Antibody Fv variants against a DRBM domain-containing protein from Erysiphe

The target is a DRBM domain-containing protein from Erysiphe, with the sequence: MGVKQGKLRDLCFRRQWALPKYSVAPCYSGFICTLAVAGQEFSGLWAETDEEAKENAAEKALKDLV

The starting Fv, with its heavy chain (HC) and light chain (LC) each numbered sequentially: VH: EVKLQESGPGLVAPSQSLSITCTVSGFSLTSYAVNWVRQPPGKGLEWLGMIRTSGSTDYNSALKSRLSISKDNSKSQVFLKMNSLQTDDTARYYCAREKKIDQGPLIDYWGQGTSVTVSS VL: DIELTQSPASLAVSLGQRATISCRASKSLSLFGINYLFWYQQKPGQPPKLLIYLASNRASGVPDRFWGSGSGTDFTLNIHPVEEEDAATYYCQHMYEIPSTFGAGTKLEIK

This is the structural model for those sequences.
């Protein structure tokens, strides 16, 4: 589990939110990821690997959640 | 300034190999993937393949057995090799930069291309 | 492999009128509501230039008289009003899966 994914999971524990749900799909030469958390949907940068795509989506969610 | 510049042999005999070098500047090959596209005279565009930042590659399925793409990050160069050339491989060969964006890739900059003629 | 069928193969349009170019994919290009279809302009002696990315977004520096729409398998590029400098060949490309493919092109001429 990447650093941003772990931080997002920890945030969900502190806020008593359901854990994030990641949706990853191949796209051309890489992957895109969306995630659902706290009733919101986030997407990150397209990436060459599925783990990086998940990490990018988690990073976006962390930056946007208050 | 982002630039890509292709350099190739111009004229190649049938059954021989083609080698083209794409020299890039204004960006790092560790941050951007590169695609190869060709265009026969008076015809449309054909995607040949690509090389990722990691160095892994993918190829046009019809040409895969004859193509090899590699790079040297420190020299800012990407290489295209094609074996067993035929006259219908005559085309202008382009390299192009692939950019990562939030919802996917896109190709934002192209070289001017280099003309390759396969003829006896 | 995904085939992209462009129509018409060529068209002639008067200055100030509207040009409409179609691209039809043999398979849906949609993933998470995003359409992986791209439009390029190519003038003689020049490389292709990106006009539209992800079906409907204009690339940097592209005038808003260029407009992309569509989803799934059916896409259009619109140019309105058509200007002299728009005489070119237009290509669609998908970047949905490997391998990527291009349409055969549509040549736009100014009457």
């Amino acid at each position: 589990m990447g650093v941003k994914q772990g931080k997002l999971r920890d945030l969900c524990f502190r806020r008593q939110w359901a854990l994030p749900k990641y949706s990853v799909a191949p796209c051309y030469s890489g992957f895109i990821c969306t995630l659902a958390v706290a009733g919101q949907e986030f997407s990150g940068l397209w990436a060459e690997t599925d783990e990086e795509a998940k990490e990018n989506a988690a990073e976006k969610a962390l930056k946007d959640l208050v | 300034e982002v630039k890509l510049q292709e350099s190739g042999p111009g004229l190649v005999a049938p059954s021989q190999s083609l080698s083209i070098t794409c020299t890039v500047s204004g960006f790092s090959l560790t941050s951007y993937a590169v695609n190869w596209v060709r265009q026969p005279p008076g015809k449309g565009l054909e995607w040949l393949g690509m090389i990722r930042t990691s160095g892994s590659t993918d190829y046009n399925s019809a040409l895969k057995s004859r193509l090899s793409i590699s790079k040297d990050n420190s020299k800012s160069q990407v290489f295209l090799k094609m074996n067993s050339l035929q006259t219908d491989d005559t085309a202008r060969y382009y390299c192009a930069r692939e950019k990562k964006i939030d919802q996917g890739p896109l190709i934002d900059y192209w070289g001017q291309g280099t003309s390759v003629t396969v003829s006896s | 492999d995904i085939e992209l069928t462009q129509s018409p193969a060529s068209l002639a349009v008067s200055l100030g009128q509207r040009a409409t170019i179609s691209c039809r994919a043999s398979k849906s290009l949609s993933l998470f509501g995003i359409n992986y279809l791209f439009w390029y302009q190519q003038k003689p002696g020049q490389p292709p230039k990106l006009l539209i990315y992800l079906a409907s977004n204009r690339a940097s520096g592209v005038p808003d008289r260029f407009w992309g729409s569509g989803s799934g398998t059916d896409f259009t590029l619109n140019i309105h009003p058509v200007e002299e400098e728009d005489a070119a060949t237009y290509y669609c490309q998908h970047m949905y899966e490997i391998p990527s493919t291009f349409g055969a092109g549509t040549k736009l001429e100014i009457k």

Every structure and binding outcome here is a computational prediction rather than a measurement.

Carrying HC Arg52Gln and LC Met95Leu, the first mutant is predicted to attach more firmly than the starting design. In CDR-H2, Gln52 keeps the arginine's hydrogen bond to the backbone of target Ser29 and its packing on target Glu48, but no longer packs on Ser29. In CDR-L3, leucine takes over methionine's nonpolar contact with target Tyr28. Elsewhere, HC Gln103 gains hydrogen bonds to target Ser43 and Gly44, while HC Glu98 loses one to Ser29. The credit cannot be divided, and both changes go forward as the current lead.

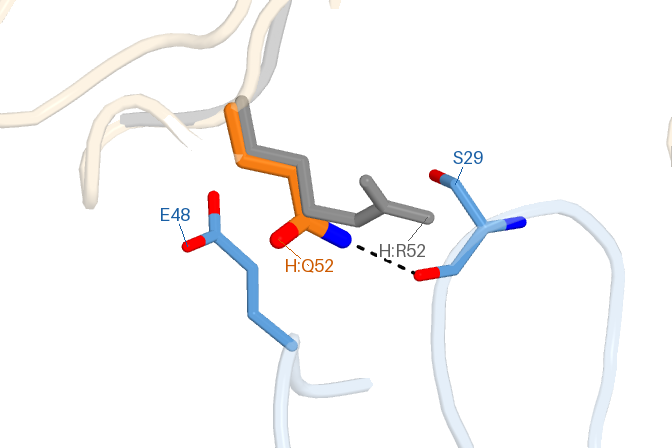
HC Arg52Gln beside target Ser29 and Glu48, with the old side chain gray, the new one orange and target residues blue. These views use one predicted model apiece and draw its polar contacts as dashes; the text goes by what most predictions agree on, which may be fewer bonds.

Computationally, the mutant with HC Pro105Lys and LC Tyr36Phe binds far less favorably than the current lead. Lys105 in CDR-H3 still lies against target Tyr28 and Trp46, and Phe36 in CDR-L1 against target Cys27 and Ile32. However, HC framework residue Trp47 loses both its hydrogen bond and its packing with Tyr28. A long, charged side chain may sit poorly among these aromatic rings, though either change could contribute. Both are dropped.

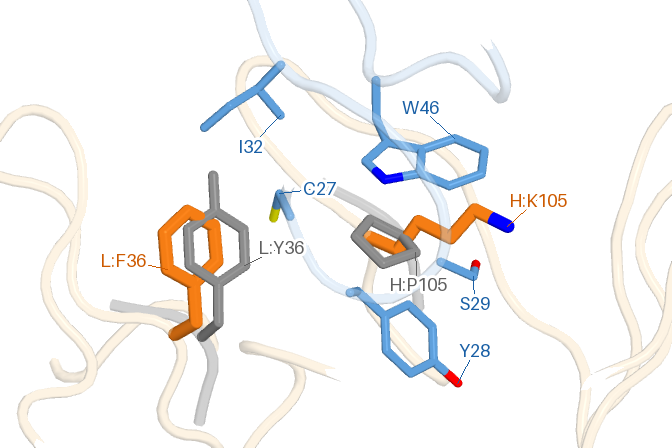
HC Pro105Lys and LC Tyr36Phe with target Cys27, Tyr28, Ile32 and Trp46.

With HC Ser54Arg and LC Tyr36Phe, the advantage in predicted binding goes to the current lead. Position 54 in CDR-H2 trades a backbone hydrogen bond to target Glu48 for a salt bridge with Glu52 on a target helix. Phe36 holds target Cys27 but slips off Ile32, and HC Gln103 loses its bond to target Ser43. The new charge pairing is not enough to carry this mutant, which is set aside.

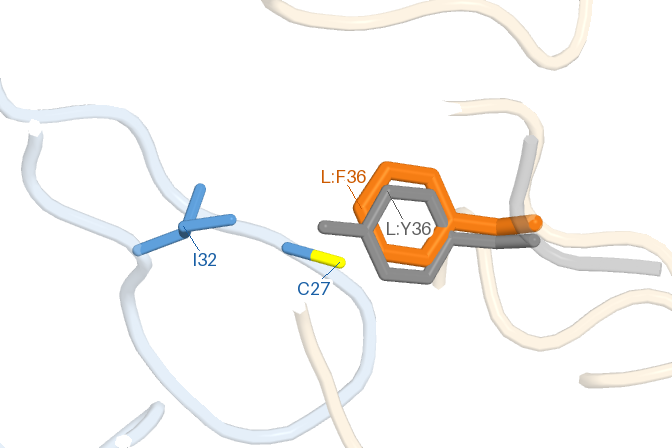
LC Tyr36Phe next to target Cys27 and Ile32.

Incorporating LC Leu31Ile is expected to boost affinity over the current lead. This CDR-L1 residue rests on target Cys27 and Ile32 both before and after, so the contacts do not explain the gain. Isoleucine branches closer to the backbone and may simply fit this nonpolar patch better. The change joins the current lead.

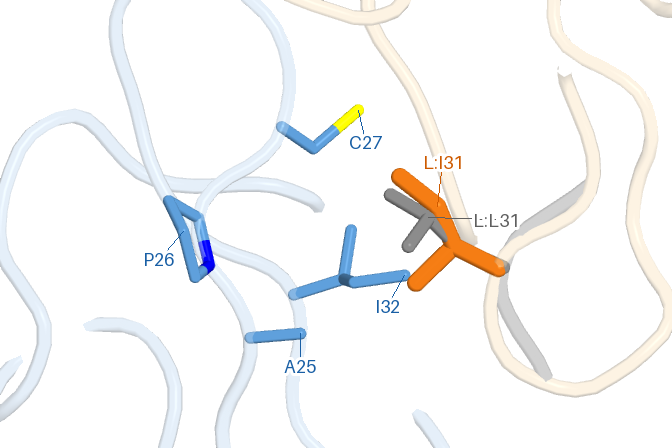
LC Leu31Ile near target Ala25, Pro26, Cys27 and Ile32.

Introduced together into the current lead, HC Pro105Ser and LC Tyr96Ser impair predicted binding. Proline covers target Tyr28 and Trp46, whereas the small, polar serine only grazes Tyr28. In CDR-L3, position 96 keeps its hydrogen bond to Tyr28, which runs between backbones and needs no particular side chain. The lost packing at 105 is the more visible cause, although this mutant does not isolate it. Neither change is kept.

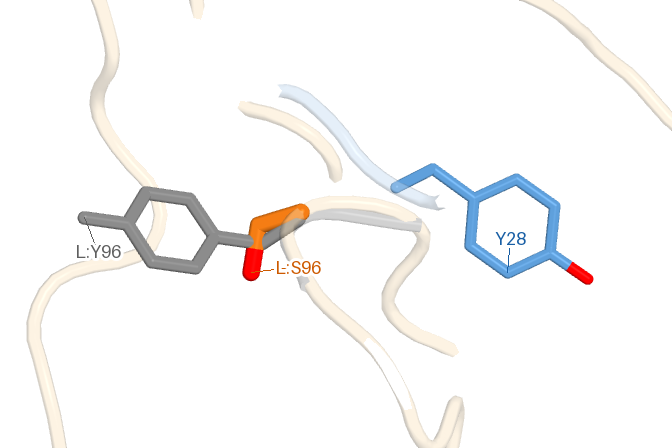
LC Tyr96Ser beside target Tyr28.

Carrying LC Tyr36Phe alone, the binder is predicted to attach less firmly than the current lead. The ring still meets target Cys27 and Ile32, but nearby LC Ile31 loses touch with Ile32. The removed hydroxyl makes no evident hydrogen bond to the target, so its effect may be indirect. This change could account for part of the loss in both earlier mutants that contain it. Tyr36 stays.

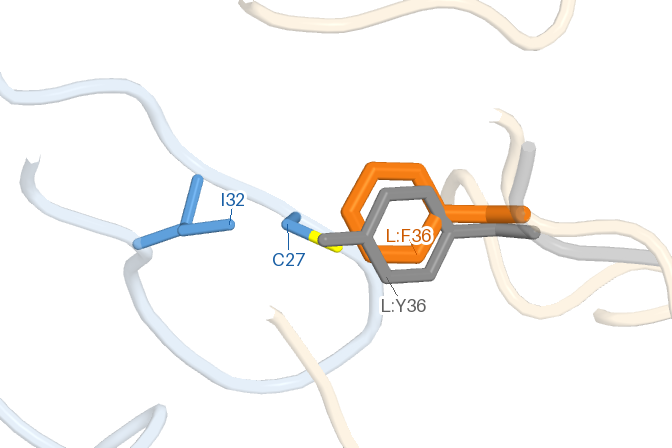
LC Tyr36Phe against target Cys27 and Ile32.

In the models, the HC Pro105Gly mutant binds unfavorably compared with the current lead. Glycine has no side chain to lay against target Tyr28 and Trp46, and it makes no lasting contact with the target. HC Thr53 and Lys100 also stop packing on target Glu48. Lost nonpolar surface, perhaps with a looser CDR-H3, is the likely cost, and the change is discarded.

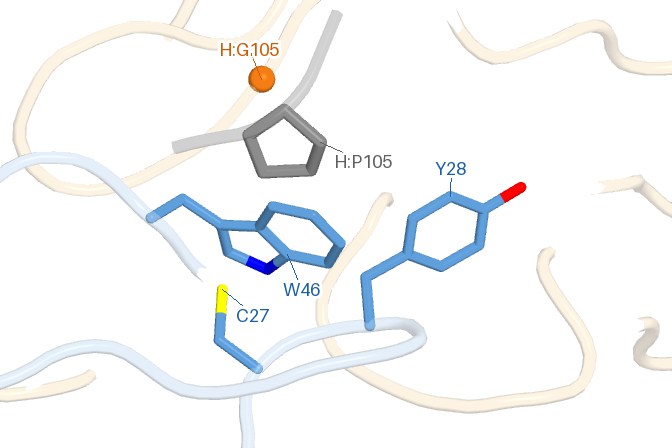
HC Pro105Gly with target Cys27, Tyr28 and Trp46.

For HC Ile101Leu against the current lead, predicted binding favors the lead. Both residues form a backbone-to-backbone hydrogen bond with target Trp46, but HC Gln103 now loses its equivalent bond to target Gly44. Beta-branched isoleucine favors an extended backbone, so it may help align this stretch of CDR-H3 with the target loop. Ile101 is retained.

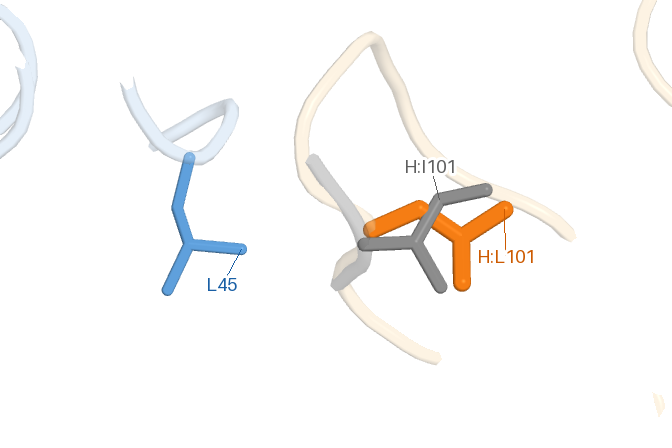
HC Ile101Leu near target Leu45.

Incorporating HC Met50Ile and HC Pro105Leu is expected to leave affinity about level with the current lead. Position 50 in CDR-H2 shifts its packing from target Ser29 to Tyr28, while Leu105 covers Tyr28 and Trp46 as proline does. The pair preserves nonpolar contact with these rings, which may be why it is tolerated. The current lead stands.

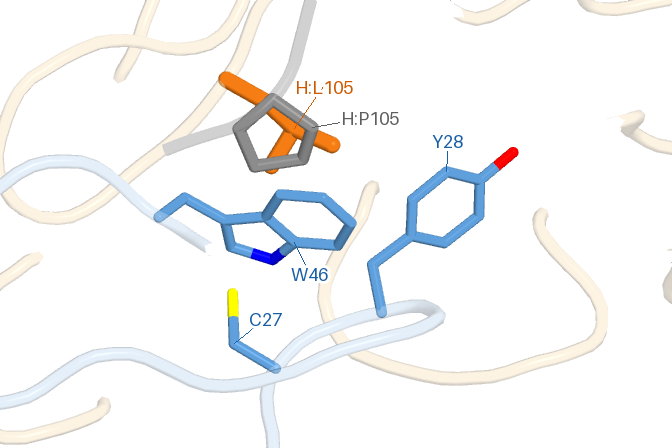
HC Pro105Leu with target Cys27, Tyr28 and Trp46.

When introduced into the current lead, HC Asn35Val and HC Pro105Val improve predicted binding. Asn35 in CDR-H1 hydrogen-bonds to target Tyr28; valine cannot, and only brushes it. HC Glu98 gains a hydrogen bond to Tyr28, so the tyrosine acquires another polar partner. Val105 maintains the packing on Tyr28 and Trp46, and HC Ser54 adds a hydrogen bond to target Glu48. Compact nonpolar side chains may suit the space around Tyr28, but neither change is tested alone. Both enter the current lead.

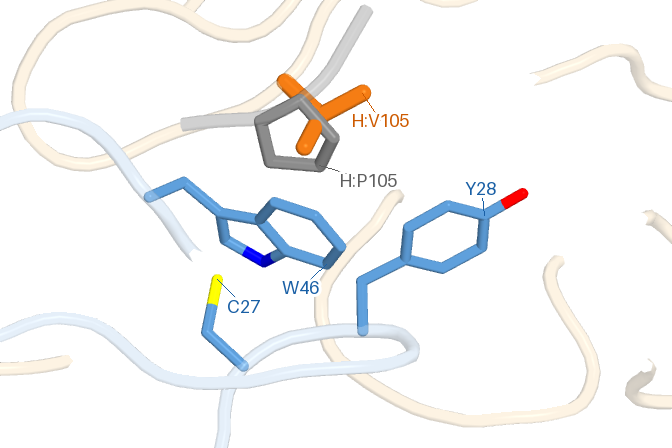
HC Pro105Val with target Cys27, Tyr28 and Trp46.

Carrying HC Ser54Tyr and LC Tyr36Ser, the binder is predicted to attach about as firmly as the current lead. Tyr54 gives up serine's side-chain hydrogen bond to target Glu48 but keeps the backbone one, lies against Glu48 and Glu52, and hydrogen-bonds to Glu52. Ser36 falls away from target Cys27. A gain on one chain may offset a loss on the other, or both may matter little. Neither is adopted.

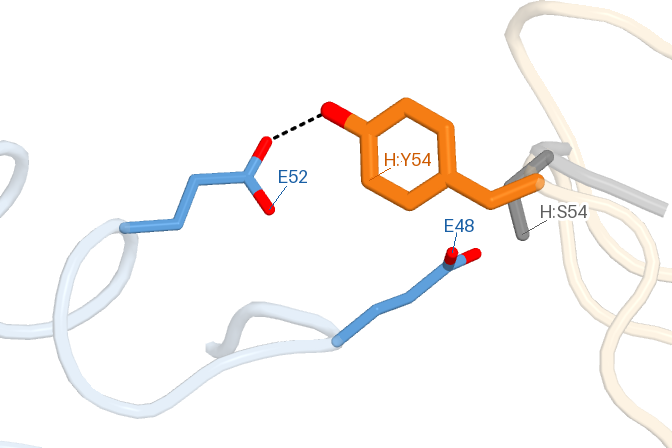
HC Ser54Tyr beside target Glu48 and Glu52.

Computationally, the mutant with HC Gln52Arg and LC Ile98Pro binds comparably to the current lead. The restored arginine keeps the hydrogen bond to the backbone of target Ser29 and packs on that residue again. Pro98 in CDR-L3 stays on target Tyr28 but loses isoleucine's contact with Ser29. The tie cautions against crediting the first mutant's gain to Gln52 alone. The current lead is unchanged.

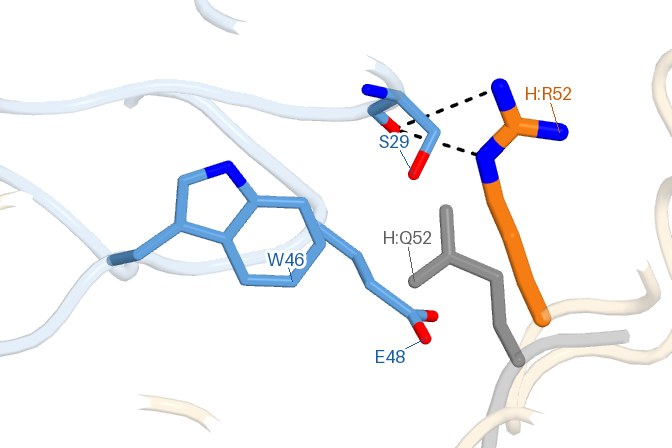
HC Gln52Arg with target Ser29, Trp46 and Glu48.

HC Gln52Leu with HC Val105Leu, set against the current lead, gives a tie in predicted binding. Leu52 still rests on target Glu48 but cannot hydrogen-bond to the backbone of Ser29. Leu105 covers target Tyr28 and Trp46 as valine does, and HC Lys100 gains a salt bridge with target Glu52. The bond to Ser29 thus appears dispensable, at least in this combination. Neither change goes forward.

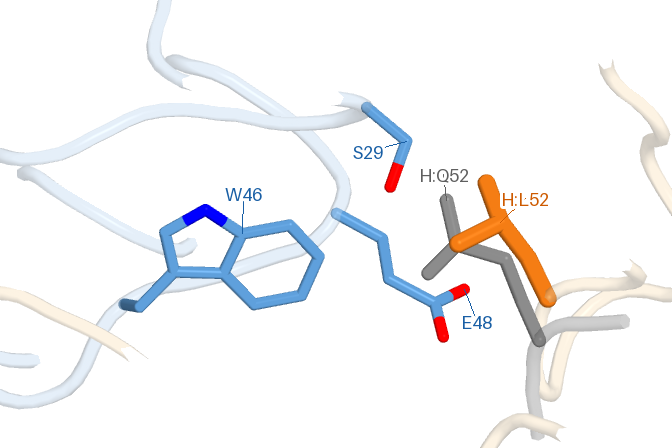
HC Gln52Leu with target Ser29, Trp46 and Glu48.

Incorporating LC Phe32Ser and LC Leu95Thr is not expected to alter affinity appreciably from the current lead. Phe32 in CDR-L1 spreads across Ser23, Val24, Ala25, Ile32 and Thr34 on the target's strands, and serine abandons that whole patch. Thr95 stays against target Tyr28. New HC interactions, from Gln52 to target Ser29 and from Lys100 to target Glu52, may compensate, or the patch may contribute little. The current lead remains.

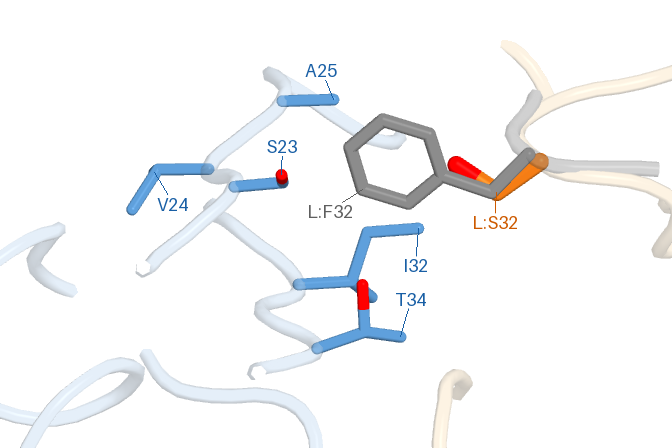
LC Phe32Ser over target Ser23, Val24, Ala25, Ile32 and Thr34.

Introduced into the current lead, HC Val105Pro and LC Leu95Arg weaken predicted binding. Pro105 still meets target Tyr28 and Trp46, and Arg95 meets Tyr28. However, the backbone hydrogen bond to Trp46 moves from HC Ile101 to HC Asp102, and Asp102 loses its bond to target Ser43. A bulky, charged residue beside Tyr28 may be disruptive, though the return to proline could share the blame. Both changes are dropped.

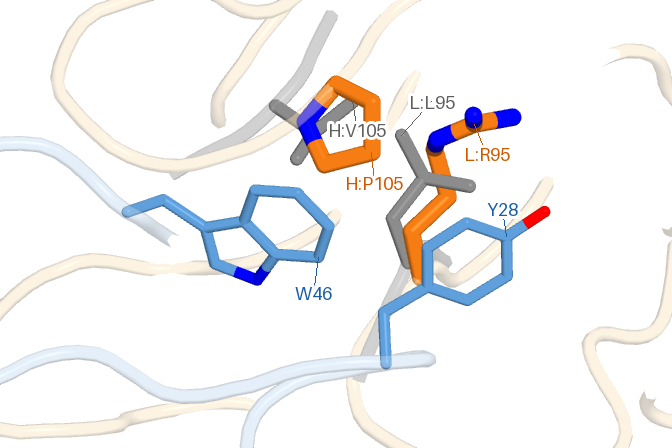
HC Val105Pro and LC Leu95Arg with target Tyr28 and Trp46.

Carrying LC Phe32Asn alone, the binder is predicted to hold the target about as firmly as the current lead. Asparagine leaves the strand patch except for a glancing touch on target Ile32. HC Gln103 meanwhile swaps its hydrogen bond to target Ser43 for bonds to the backbone of Cys33 and Gly44. As with serine here, the broad aromatic contact seems to add little overall. The change is not adopted.

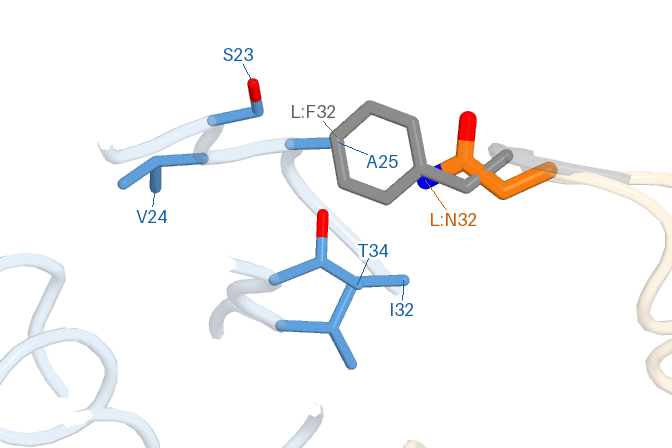
LC Phe32Asn over target Ser23, Val24, Ala25, Ile32 and Thr34.

The best design overall carries HC Asn35Val, Arg52Gln and Pro105Val with LC Leu31Ile and Met95Leu. Its interface is modelled with confidence, and it is predicted to bind far better than the starting design.

Its sequence is: VH: EVKLQESGPGLVAPSQSLSITCTVSGFSLTSYAVVWVRQPPGKGLEWLGMIQTSGSTDYNSALKSRLSISKDNSKSQVFLKMNSLQTDDTARYYCAREKKIDQGVLIDYWGQGTSVTVSS VL: DIELTQSPASLAVSLGQRATISCRASKSLSIFGINYLFWYQQKPGQPPKLLIYLASNRASGVPDRFWGSGSGTDFTLNIHPVEEEDAATYYCQHLYEIPSTFGAGTKLEIK

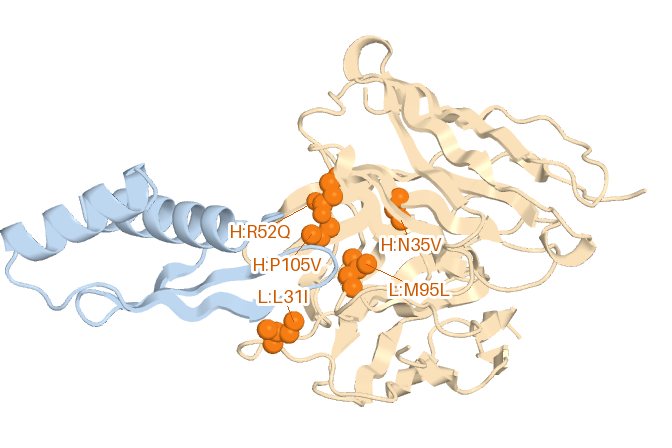
The final complex, with the target pale blue, the binder pale orange and the side chains that differ from the start as orange spheres.

The predictions favor a binder that encloses target Tyr28 with nonpolar side chains while supplying hydrogen-bond partners, here HC Trp47, HC Glu98 and the backbone of LC Tyr96. HC 105, against Tyr28 and Trp46, does best with an aliphatic residue such as valine or leucine. Glycine there lowers predicted binding, as do mutants containing serine or lysine. LC 95 accommodates leucine or threonine, while the mutant with arginine fares worse.

The models also favor CDR-H3 running along target Ser43 to Trp46, with isoleucine rather than leucine at HC 101 and polar contacts from HC Asp102 and Gln103, including a salt bridge from Asp102 to target Lys60. Target Glu48 takes hydrogen bonds from HC Thr53 and Ser54, whereas mutants that reach target Glu52 show no net gain. Near target Cys27 and Ile32, the preference is for isoleucine at LC 31 and tyrosine over phenylalanine at LC 36. HC 52 and LC 32 appear permissive. The changes to avoid are chiefly those that strip packing from Tyr28 and Trp46, bring a long positive side chain against them, or disturb the backbone pairing of CDR-H3.